# Substitutions in a nanobody against capsule biosynthesis phosphatase

Target, capsule biosynthesis phosphatase: MKNLVIDLDYTICTPYENEDQVEDPALKYSQAAPIPDVIKKICEYKKNGFHITIHTSRNMRTYNGDVSAIIKNTLPIITEWLERHKVPYDAIVVGKPWCGNDGFYVDDKAIRPSEFRDLSYDQITELLNKEKI

Starting nanobody (VHH), numbered sequentially along the chain: EVQLVESGGGLVQPGGSLTLSCAASGFTVSSNYMAWYRQAPGKKRELVAGVTTNGTKRYMDSVKGRFTISRDNAKNSVYLQMNSLRAEDTAVYYCAALPFTSSNILLKYWGQGTLVTVSS

In silico complex, binder last:
């Protein structure tokens, strides 16, 4: 099964930050700038038979891990944005654990957004195979 | 148990009108993002119109002013009113939703599609 599980913020989009605006999740995320080269890559993977899952920690801090609140308040903004920027997706998974300001994810199947953008499927496979050694 | 059933497709002349219906079961349309997509032969499936839970509607540029998405919560249905139809609107039209299933995993569901043919 070919699954692409991909983060949203700072991976597919850059959240909008304007010094003159009140911190409002609807404005910050609804006006997030798309990252065109990443979106192009997602479209290529979808065309080649990958199932696309958006996996996001968006608003986990804001709602203290309350998934129901995220589905009610955050998901409409996510779906509107994805559709407006023509990002293909088959599933959305909310509630991804947030690493905090000084944390990070570790995973043998993970690559950086720049690697996803710049590398071919074969190059990514080769990169990931190094972790099996 | 989530189902989306489209109806109302058919053959229509240029300049004509058609109303597509999408009946939903297994979830409520009022609590969900609902959308219409279309796929013409040899082309990618593309968003035509969408409506959010708060009633915000969005349309692709080529249909804006001609198509109207609407929701009937009492009938648990979503409609696409298509006016001033053109040959380029010929496609299979799909209803789509991202229904809440009481988990943090939200799957995109599709109806079977209904064919709209705009031809002289």

All structures and binding effects are predictions, obtained by evaluating computer-modelled interfaces rather than by experiment.

## Round 1: T52L

Thr52, in CDR2 of the binder, made no consistent contact with the target. With T52L, the modelled interface was essentially unchanged, and the starting design remained the current lead. The leucine reached target Glu80, but binder Tyr33 lost its contact with target Thr79, as did binder Leu98 with target Tyr89. The gain and losses may have offset each other.

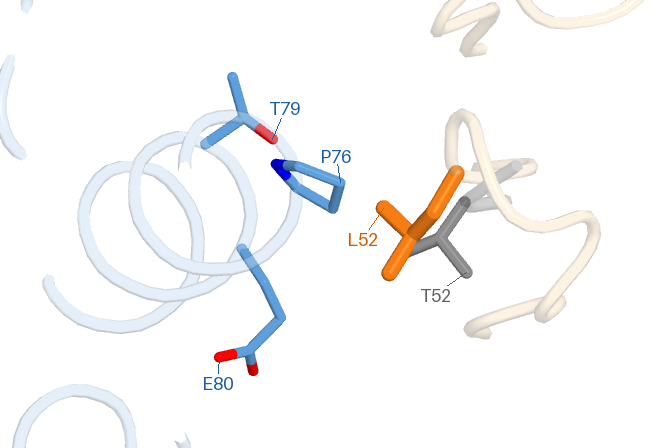
T52L, with the old side chain in gray, the new one in orange, and target Pro76, Thr79 and Glu80 in blue. The close-ups each come from a single predicted structure, whose polar contacts are dashed; the text counts only contacts that most of the models share.

## Round 2: K108N

K108N replaced a CDR3 lysine that formed a salt bridge with target Glu83, lay against Tyr89 and Asp90, and shared a backbone hydrogen bond with Asp90. The modelled interface deteriorated sharply, and the substitution was dropped. The variant could not be placed reliably on the target. Asparagine is shorter and uncharged, and probably could not reproduce the lysine's side-chain contacts.

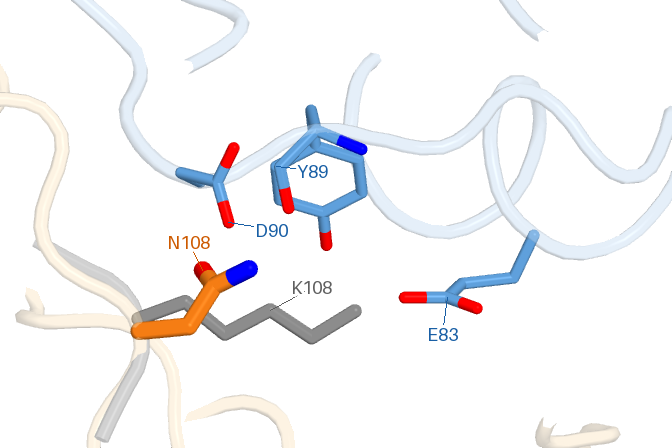
K108N superimposed on the earlier design's pose, with target Glu83, Tyr89 and Asp90.

## Round 3: K108G

K108G removed the same binder side chain from beside target Glu83, Tyr89 and Asp90. A large deterioration of the modelled interface followed, and Lys108 was retained. Again, no dependable binding arrangement emerged. Both glycine and asparagine can make backbone hydrogen bonds, which suggests that the lysine side chain itself helped to position this end of CDR3.

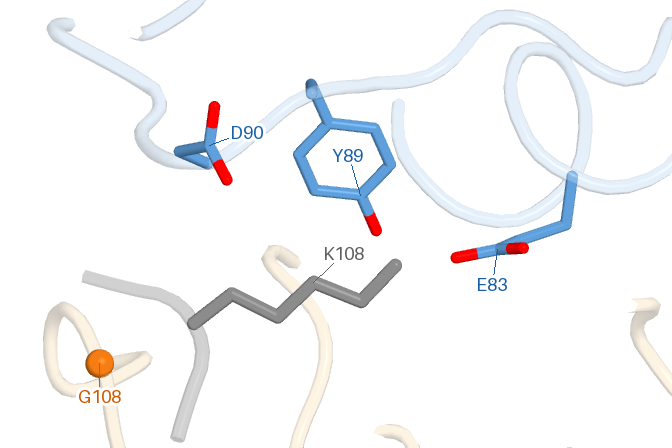
K108G superimposed on the earlier design's pose, with target Glu83, Tyr89 and Asp90.

## Round 4: R58L

Arg58 in CDR2 rested against target Glu80 and Arg84, with its positive charge close to that of Arg84. R58L greatly improved the modelled interface, and this variant became the current lead. The leucine lay against target Glu80 and Glu83. It probably relieved the repulsion between the arginines while still covering the hydrocarbon portions of the glutamate side chains.

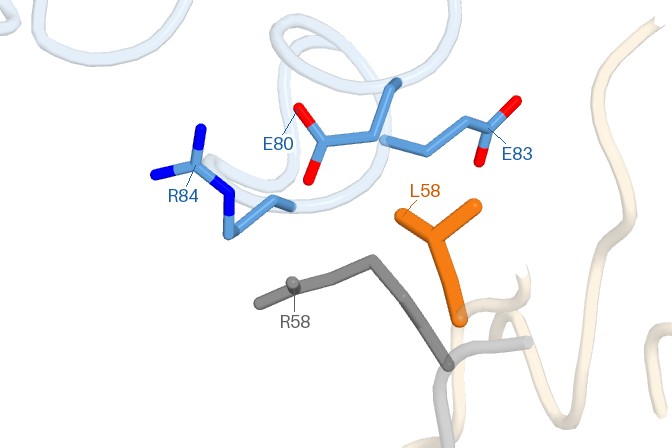
R58L beside target Glu80, Glu83 and Arg84.

## Round 5: T53Q

T53Q lengthened a CDR2 residue that only grazed target Pro76. The modelled interface improved, and the substitution joined R58L in the current lead. Gln53 packed against target Leu75 and Pro76 and hydrogen-bonded to Thr79, although binder Leu47 and Leu58 lost contact with target Glu83. Glutamine appeared to suit this helix by combining enough length for packing with a polar tip for the threonine.

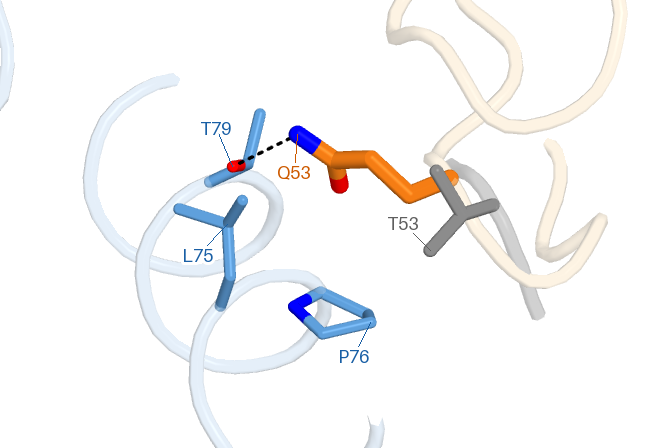
T53Q with target Leu75, Pro76 and Thr79.

## Round 6: F100L

Phe100 in CDR3 lay against target Ile71. After F100L, the modelled interface was about the same, and the substitution was not adopted. The smaller leucine made only marginal contact with Ile71, while binder Leu58 regained contact with target Glu83. Either the aromatic ring contributed little or its loss was compensated elsewhere.

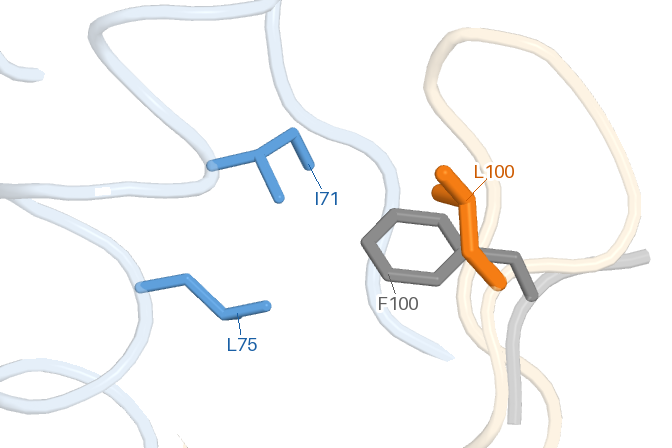
F100L near target Ile71 and Leu75.

## Round 7: Y33R

In the current lead, Tyr33 of CDR1 packed against target Thr79 and Glu83 and hydrogen-bonded to Glu83. Y33R caused the modelled interface to deteriorate severely and was discarded. No reliable placement of the binder was obtained. Although arginine could in principle pair with the glutamate, its flexible side chain was probably a poor substitute for the tyrosine's rigid ring and hydroxyl.

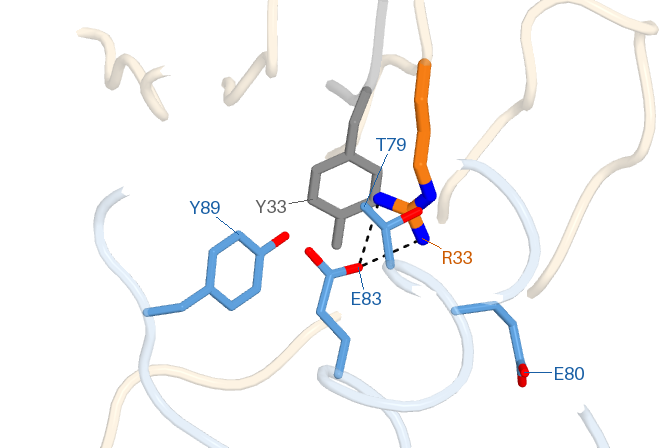
Y33R with target Thr79, Glu80, Glu83 and Tyr89.

## Round 8: Q53L and N104T

Q53L altered the binder glutamine that contacted target Leu75, Pro76 and Thr79. N104T altered a CDR3 asparagine that lay against target Val94 and hydrogen-bonded to its backbone through both main chain and side chain. The modelled interface deteriorated greatly, and neither substitution was kept.

Leu53 touched target Ile71 and Pro76, Thr104 touched target Val67 and Val94 and kept the main-chain bond, and binder Leu58 regained target Glu83. However, the side-chain hydrogen bonds to Thr79 and Val94 both disappeared. These losses were a plausible cause, but their effects could not be separated.

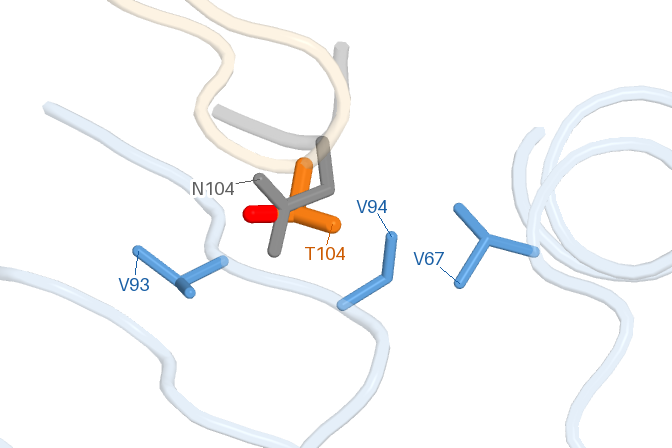
N104T with target Val67, Val93 and Val94.

## Round 9: Y33G

Y33G removed the binder ring that covered target Thr79 and Glu83, along with its hydrogen bond to Glu83. The result was a steep deterioration of the modelled interface, so the current lead stood. Gly33 had no persistent contact with the target. The likely cost was the lost grip on the helix, perhaps compounded by greater flexibility in CDR1.

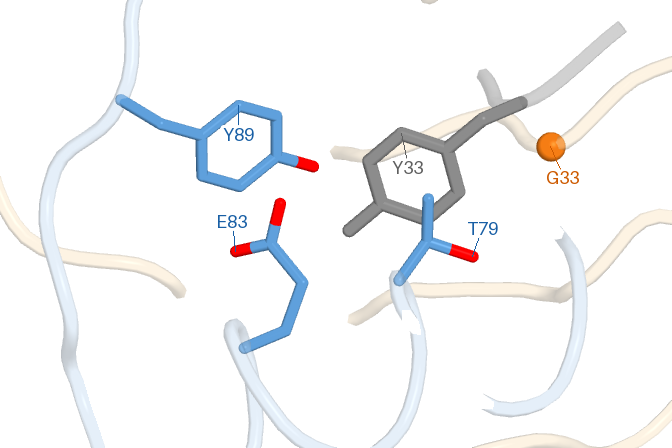
Y33G beside target Thr79, Glu83 and Tyr89.

## Round 10: L106V

Leu106 in CDR3 sat against target Leu75 and Ile92 and made a backbone hydrogen bond with Ile92. With L106V the modelled interface deteriorated, and leucine was retained. Valine preserved the hydrogen bond and the Leu75 contact, but neither it nor binder Leu98 packed against Ile92. Being one carbon shorter, it seemed unable to span the hydrophobic surface between the target's helix and strand.

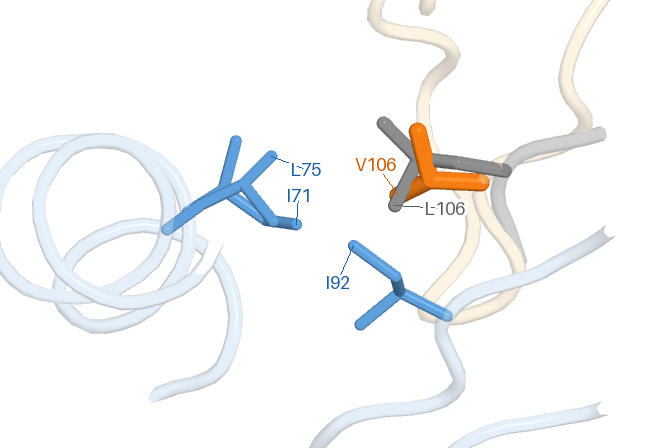
L106V with target Ile71, Leu75 and Ile92.

## Round 11: Y33R and S103D

Y33R, at the binder tyrosine facing target Thr79 and Glu83, was combined with S103D, at a CDR3 serine that lightly brushed target Val67 and Ile71. The modelled interface deteriorated sharply, and the pair was rejected. The binder's position on the target was too uncertain to assign contacts. Y33R alone had behaved similarly and could account for the result, leaving the effect of the aspartate unknown.

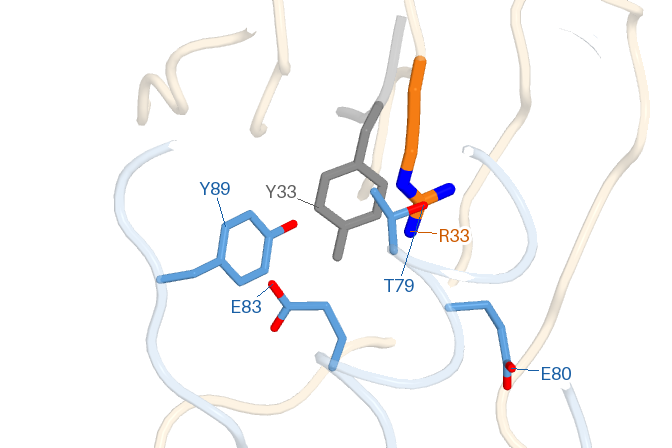
Y33R in the double variant, with target Thr79, Glu80, Glu83 and Tyr89.

## Round 12: N104L

N104L put a nonpolar residue of similar size in place of the binder asparagine that packed against and hydrogen-bonded to target Val94. The modelled interface underwent a large deterioration, and Asn104 stayed. Leu104 touched target Val67 but lost the Val94 interactions, including the main-chain bond. Renewed contacts of binder Leu47 and Leu58 with target Glu83 did not compensate. Despite the surrounding valines, this position apparently needed a polar group to engage the target backbone.

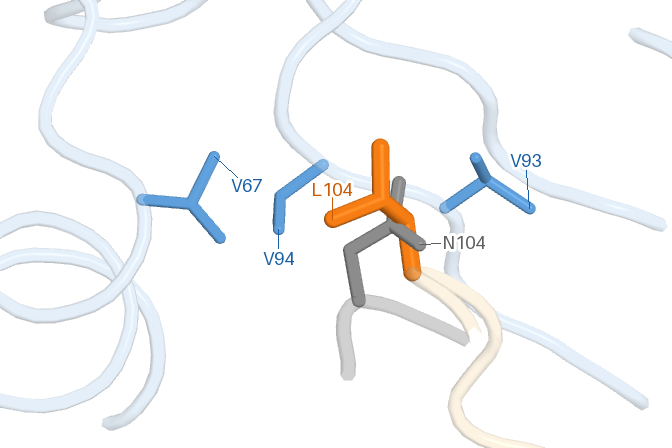
N104L near target Val67, Val93 and Val94.

## Round 13: L98I

Leu98 in CDR3 rested on target Tyr89 and Ile92, and L98I exchanged it for its isomer. The modelled interface deteriorated severely, leaving the current lead in place. The variant had no well-defined pose, so contacts could not explain the result. Because size and hydrophobicity were conserved, shape was the likely factor: isoleucine branches next to the backbone and may have disturbed the base of the loop.

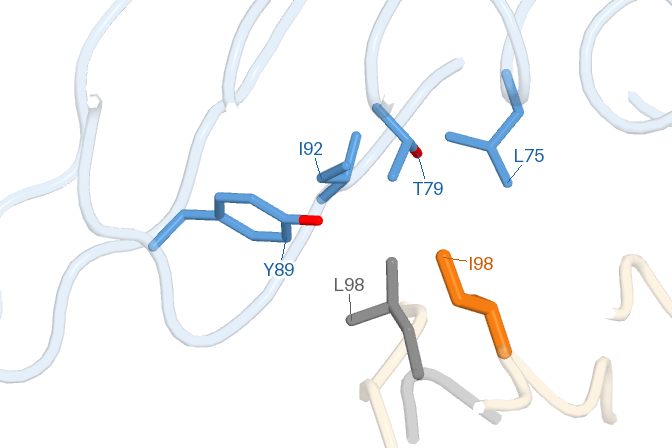
L98I with target Leu75, Thr79, Tyr89 and Ile92.

## Round 14: T52L and F100L

T52L and F100L were applied together to the current lead, in which Thr52 now touched target Glu80 and Phe100 lay against target Ile71. The modelled interface improved, and both substitutions were carried forward. Leu52 packed against target Thr79 as well as Glu80, Leu100 only skimmed Ile71, and binder Lys108 lost its salt bridge with target Glu83.

Broader coverage of the helix by Leu52 may have helped. However, neither substitution had made a clear difference alone, and T52L had been tested before Leu58 and Gln53 were present. The gain could therefore have depended on the pairing or on the altered CDR2.

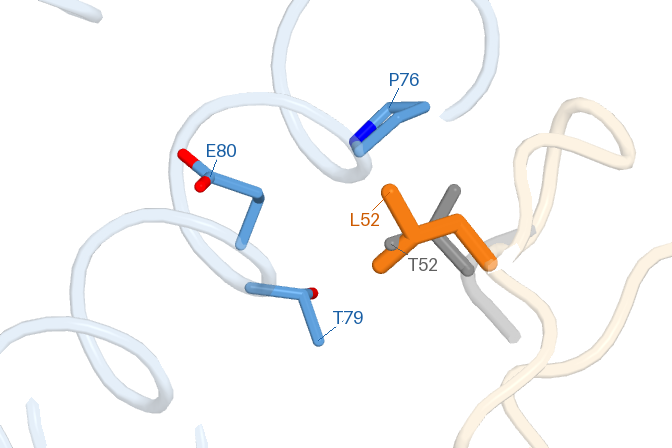
T52L in the double variant, with target Pro76, Thr79 and Glu80.

## Round 15: L98T

L98T introduced a smaller, polar residue where the binder leucine contacted target Tyr89. The modelled interface deteriorated, and the substitution was set aside. Thr98 scarcely reached Tyr89, and binder Lys108 lost a hydrogen bond to that residue's backbone while recovering its salt bridge with target Glu83. Like isoleucine, threonine branches at the beta carbon, so both results were consistent with a preference for leucine's shape.

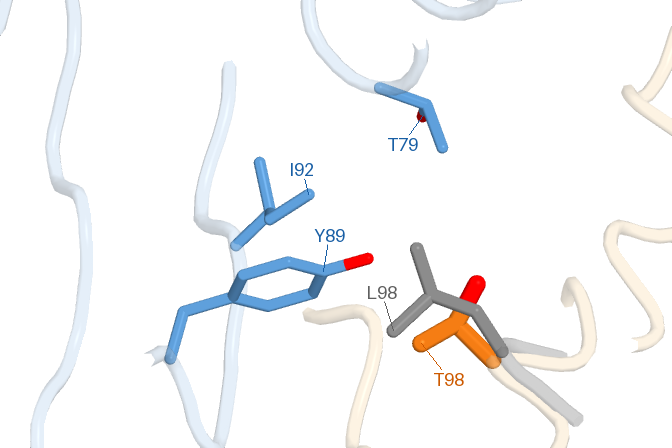
L98T beside target Thr79, Tyr89 and Ile92.

## Round 16: Y33S and N104T

Y33S shortened the binder residue that engaged target Thr79 and Glu83, while N104T changed the one bonded to target Val94. Together they produced a large deterioration of the modelled interface and were not retained. Ser33 made no lasting target contact. Thr104 touched target Val67 and Val94 and kept the main-chain hydrogen bond, but lacked the side-chain one. Binder Lys108 again exchanged its bond to target Tyr89 for the Glu83 salt bridge. Lost interactions at either substituted position could have been responsible.

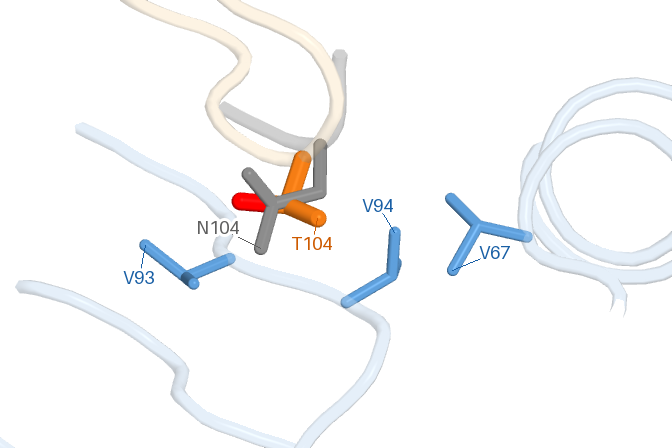
N104T with target Val67, Val93 and Val94.

## Round 17: Y33T and L106V

Y33T replaced the binder tyrosine on target Thr79 and Glu83, and L106V trimmed the binder leucine on target Leu75 and Ile92. The modelled interface deteriorated greatly, and the current lead was kept. Thr33 hardly reached Thr79, and Val106 lost its packing against Ile92 while preserving the backbone bond.

Binder Gln53 switched its hydrogen bond from target Thr79 to the backbone of Ile71, and binder Leu52 and Leu107 gained contacts with target Pro76 and Ala91, respectively. These adjustments apparently could not make up for the two smaller side chains.

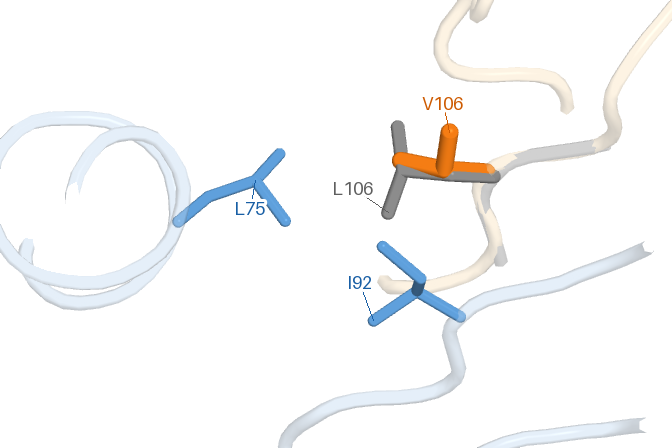
L106V with target Leu75 and Ile92.

## Round 18: Y33T

Y33T was tested alone, replacing the binder ring and hydroxyl that met target Thr79 and Glu83. The modelled interface deteriorated sharply, and Tyr33 was retained. Thr33 made only glancing contact with Thr79. Binder Gln53 and Lys108 lost their hydrogen bonds to target Thr79 and Tyr89, respectively, although Lys108 regained its salt bridge. Y33T was thus sufficient for a large loss, suggesting that a hydroxyl on a short side chain could not stand in for tyrosine.

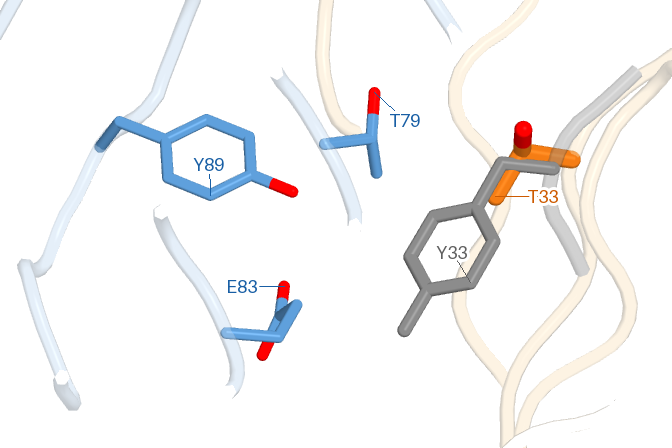
Y33T near target Thr79, Glu83 and Tyr89.

## Final design and target preferences

The best-ranked design was the round 14 variant, carrying T52L, T53Q, R58L and F100L. Its modelled interface was predicted with confidence and was greatly improved over that of the starting design.

Final nanobody: EVQLVESGGGLVQPGGSLTLSCAASGFTVSSNYMAWYRQAPGKKRELVAGVLQNGTKLYMDSVKGRFTISRDNAKNSVYLQMNSLRAEDTAVYYCAALPLTSSNILLKYWGQGTLVTVSS

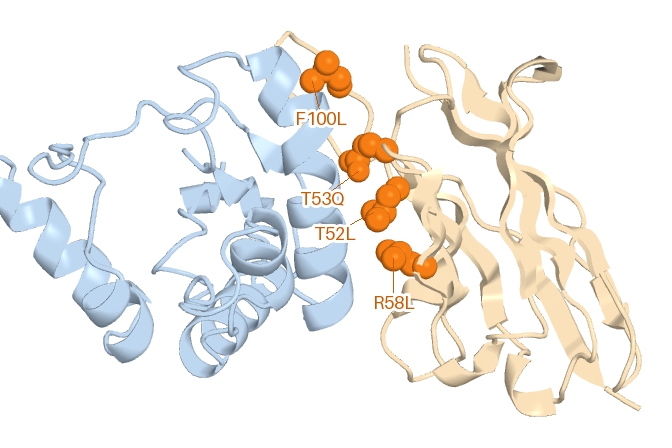
The final complex, with the target in pale blue, the binder in pale orange, and side chains that differ from the start as orange spheres.

Along the target's helical face, the predictions favored tyrosine at binder position 33, packing against target Thr79 and Glu83. Framework Tyr37 also hydrogen-bonded to Glu83, although it was never varied. In CDR2, they favored an uncharged leucine at position 58 and a glutamine at 53 able to hydrogen-bond to target Thr79. Leucines at binder positions 52 and 100 were favored when introduced together.

Along the target segment from Tyr89 to Val94, the predictions favored a CDR3 that paired with the backbone and supplied closely fitting side chains: leucine at 98 and 106 for hydrophobic packing, asparagine at 104 for hydrogen bonding, and lysine at 108. The lysine's salt bridge appeared dispensable, so its contacts with target Tyr89 and Asp90 may have mattered more.

In the binder, the predictions disfavored a positive charge at 58 beside target Arg84, small residues or arginine at 33, beta-branched residues at 98 or 106, leucine at 104, and asparagine or glycine at 108.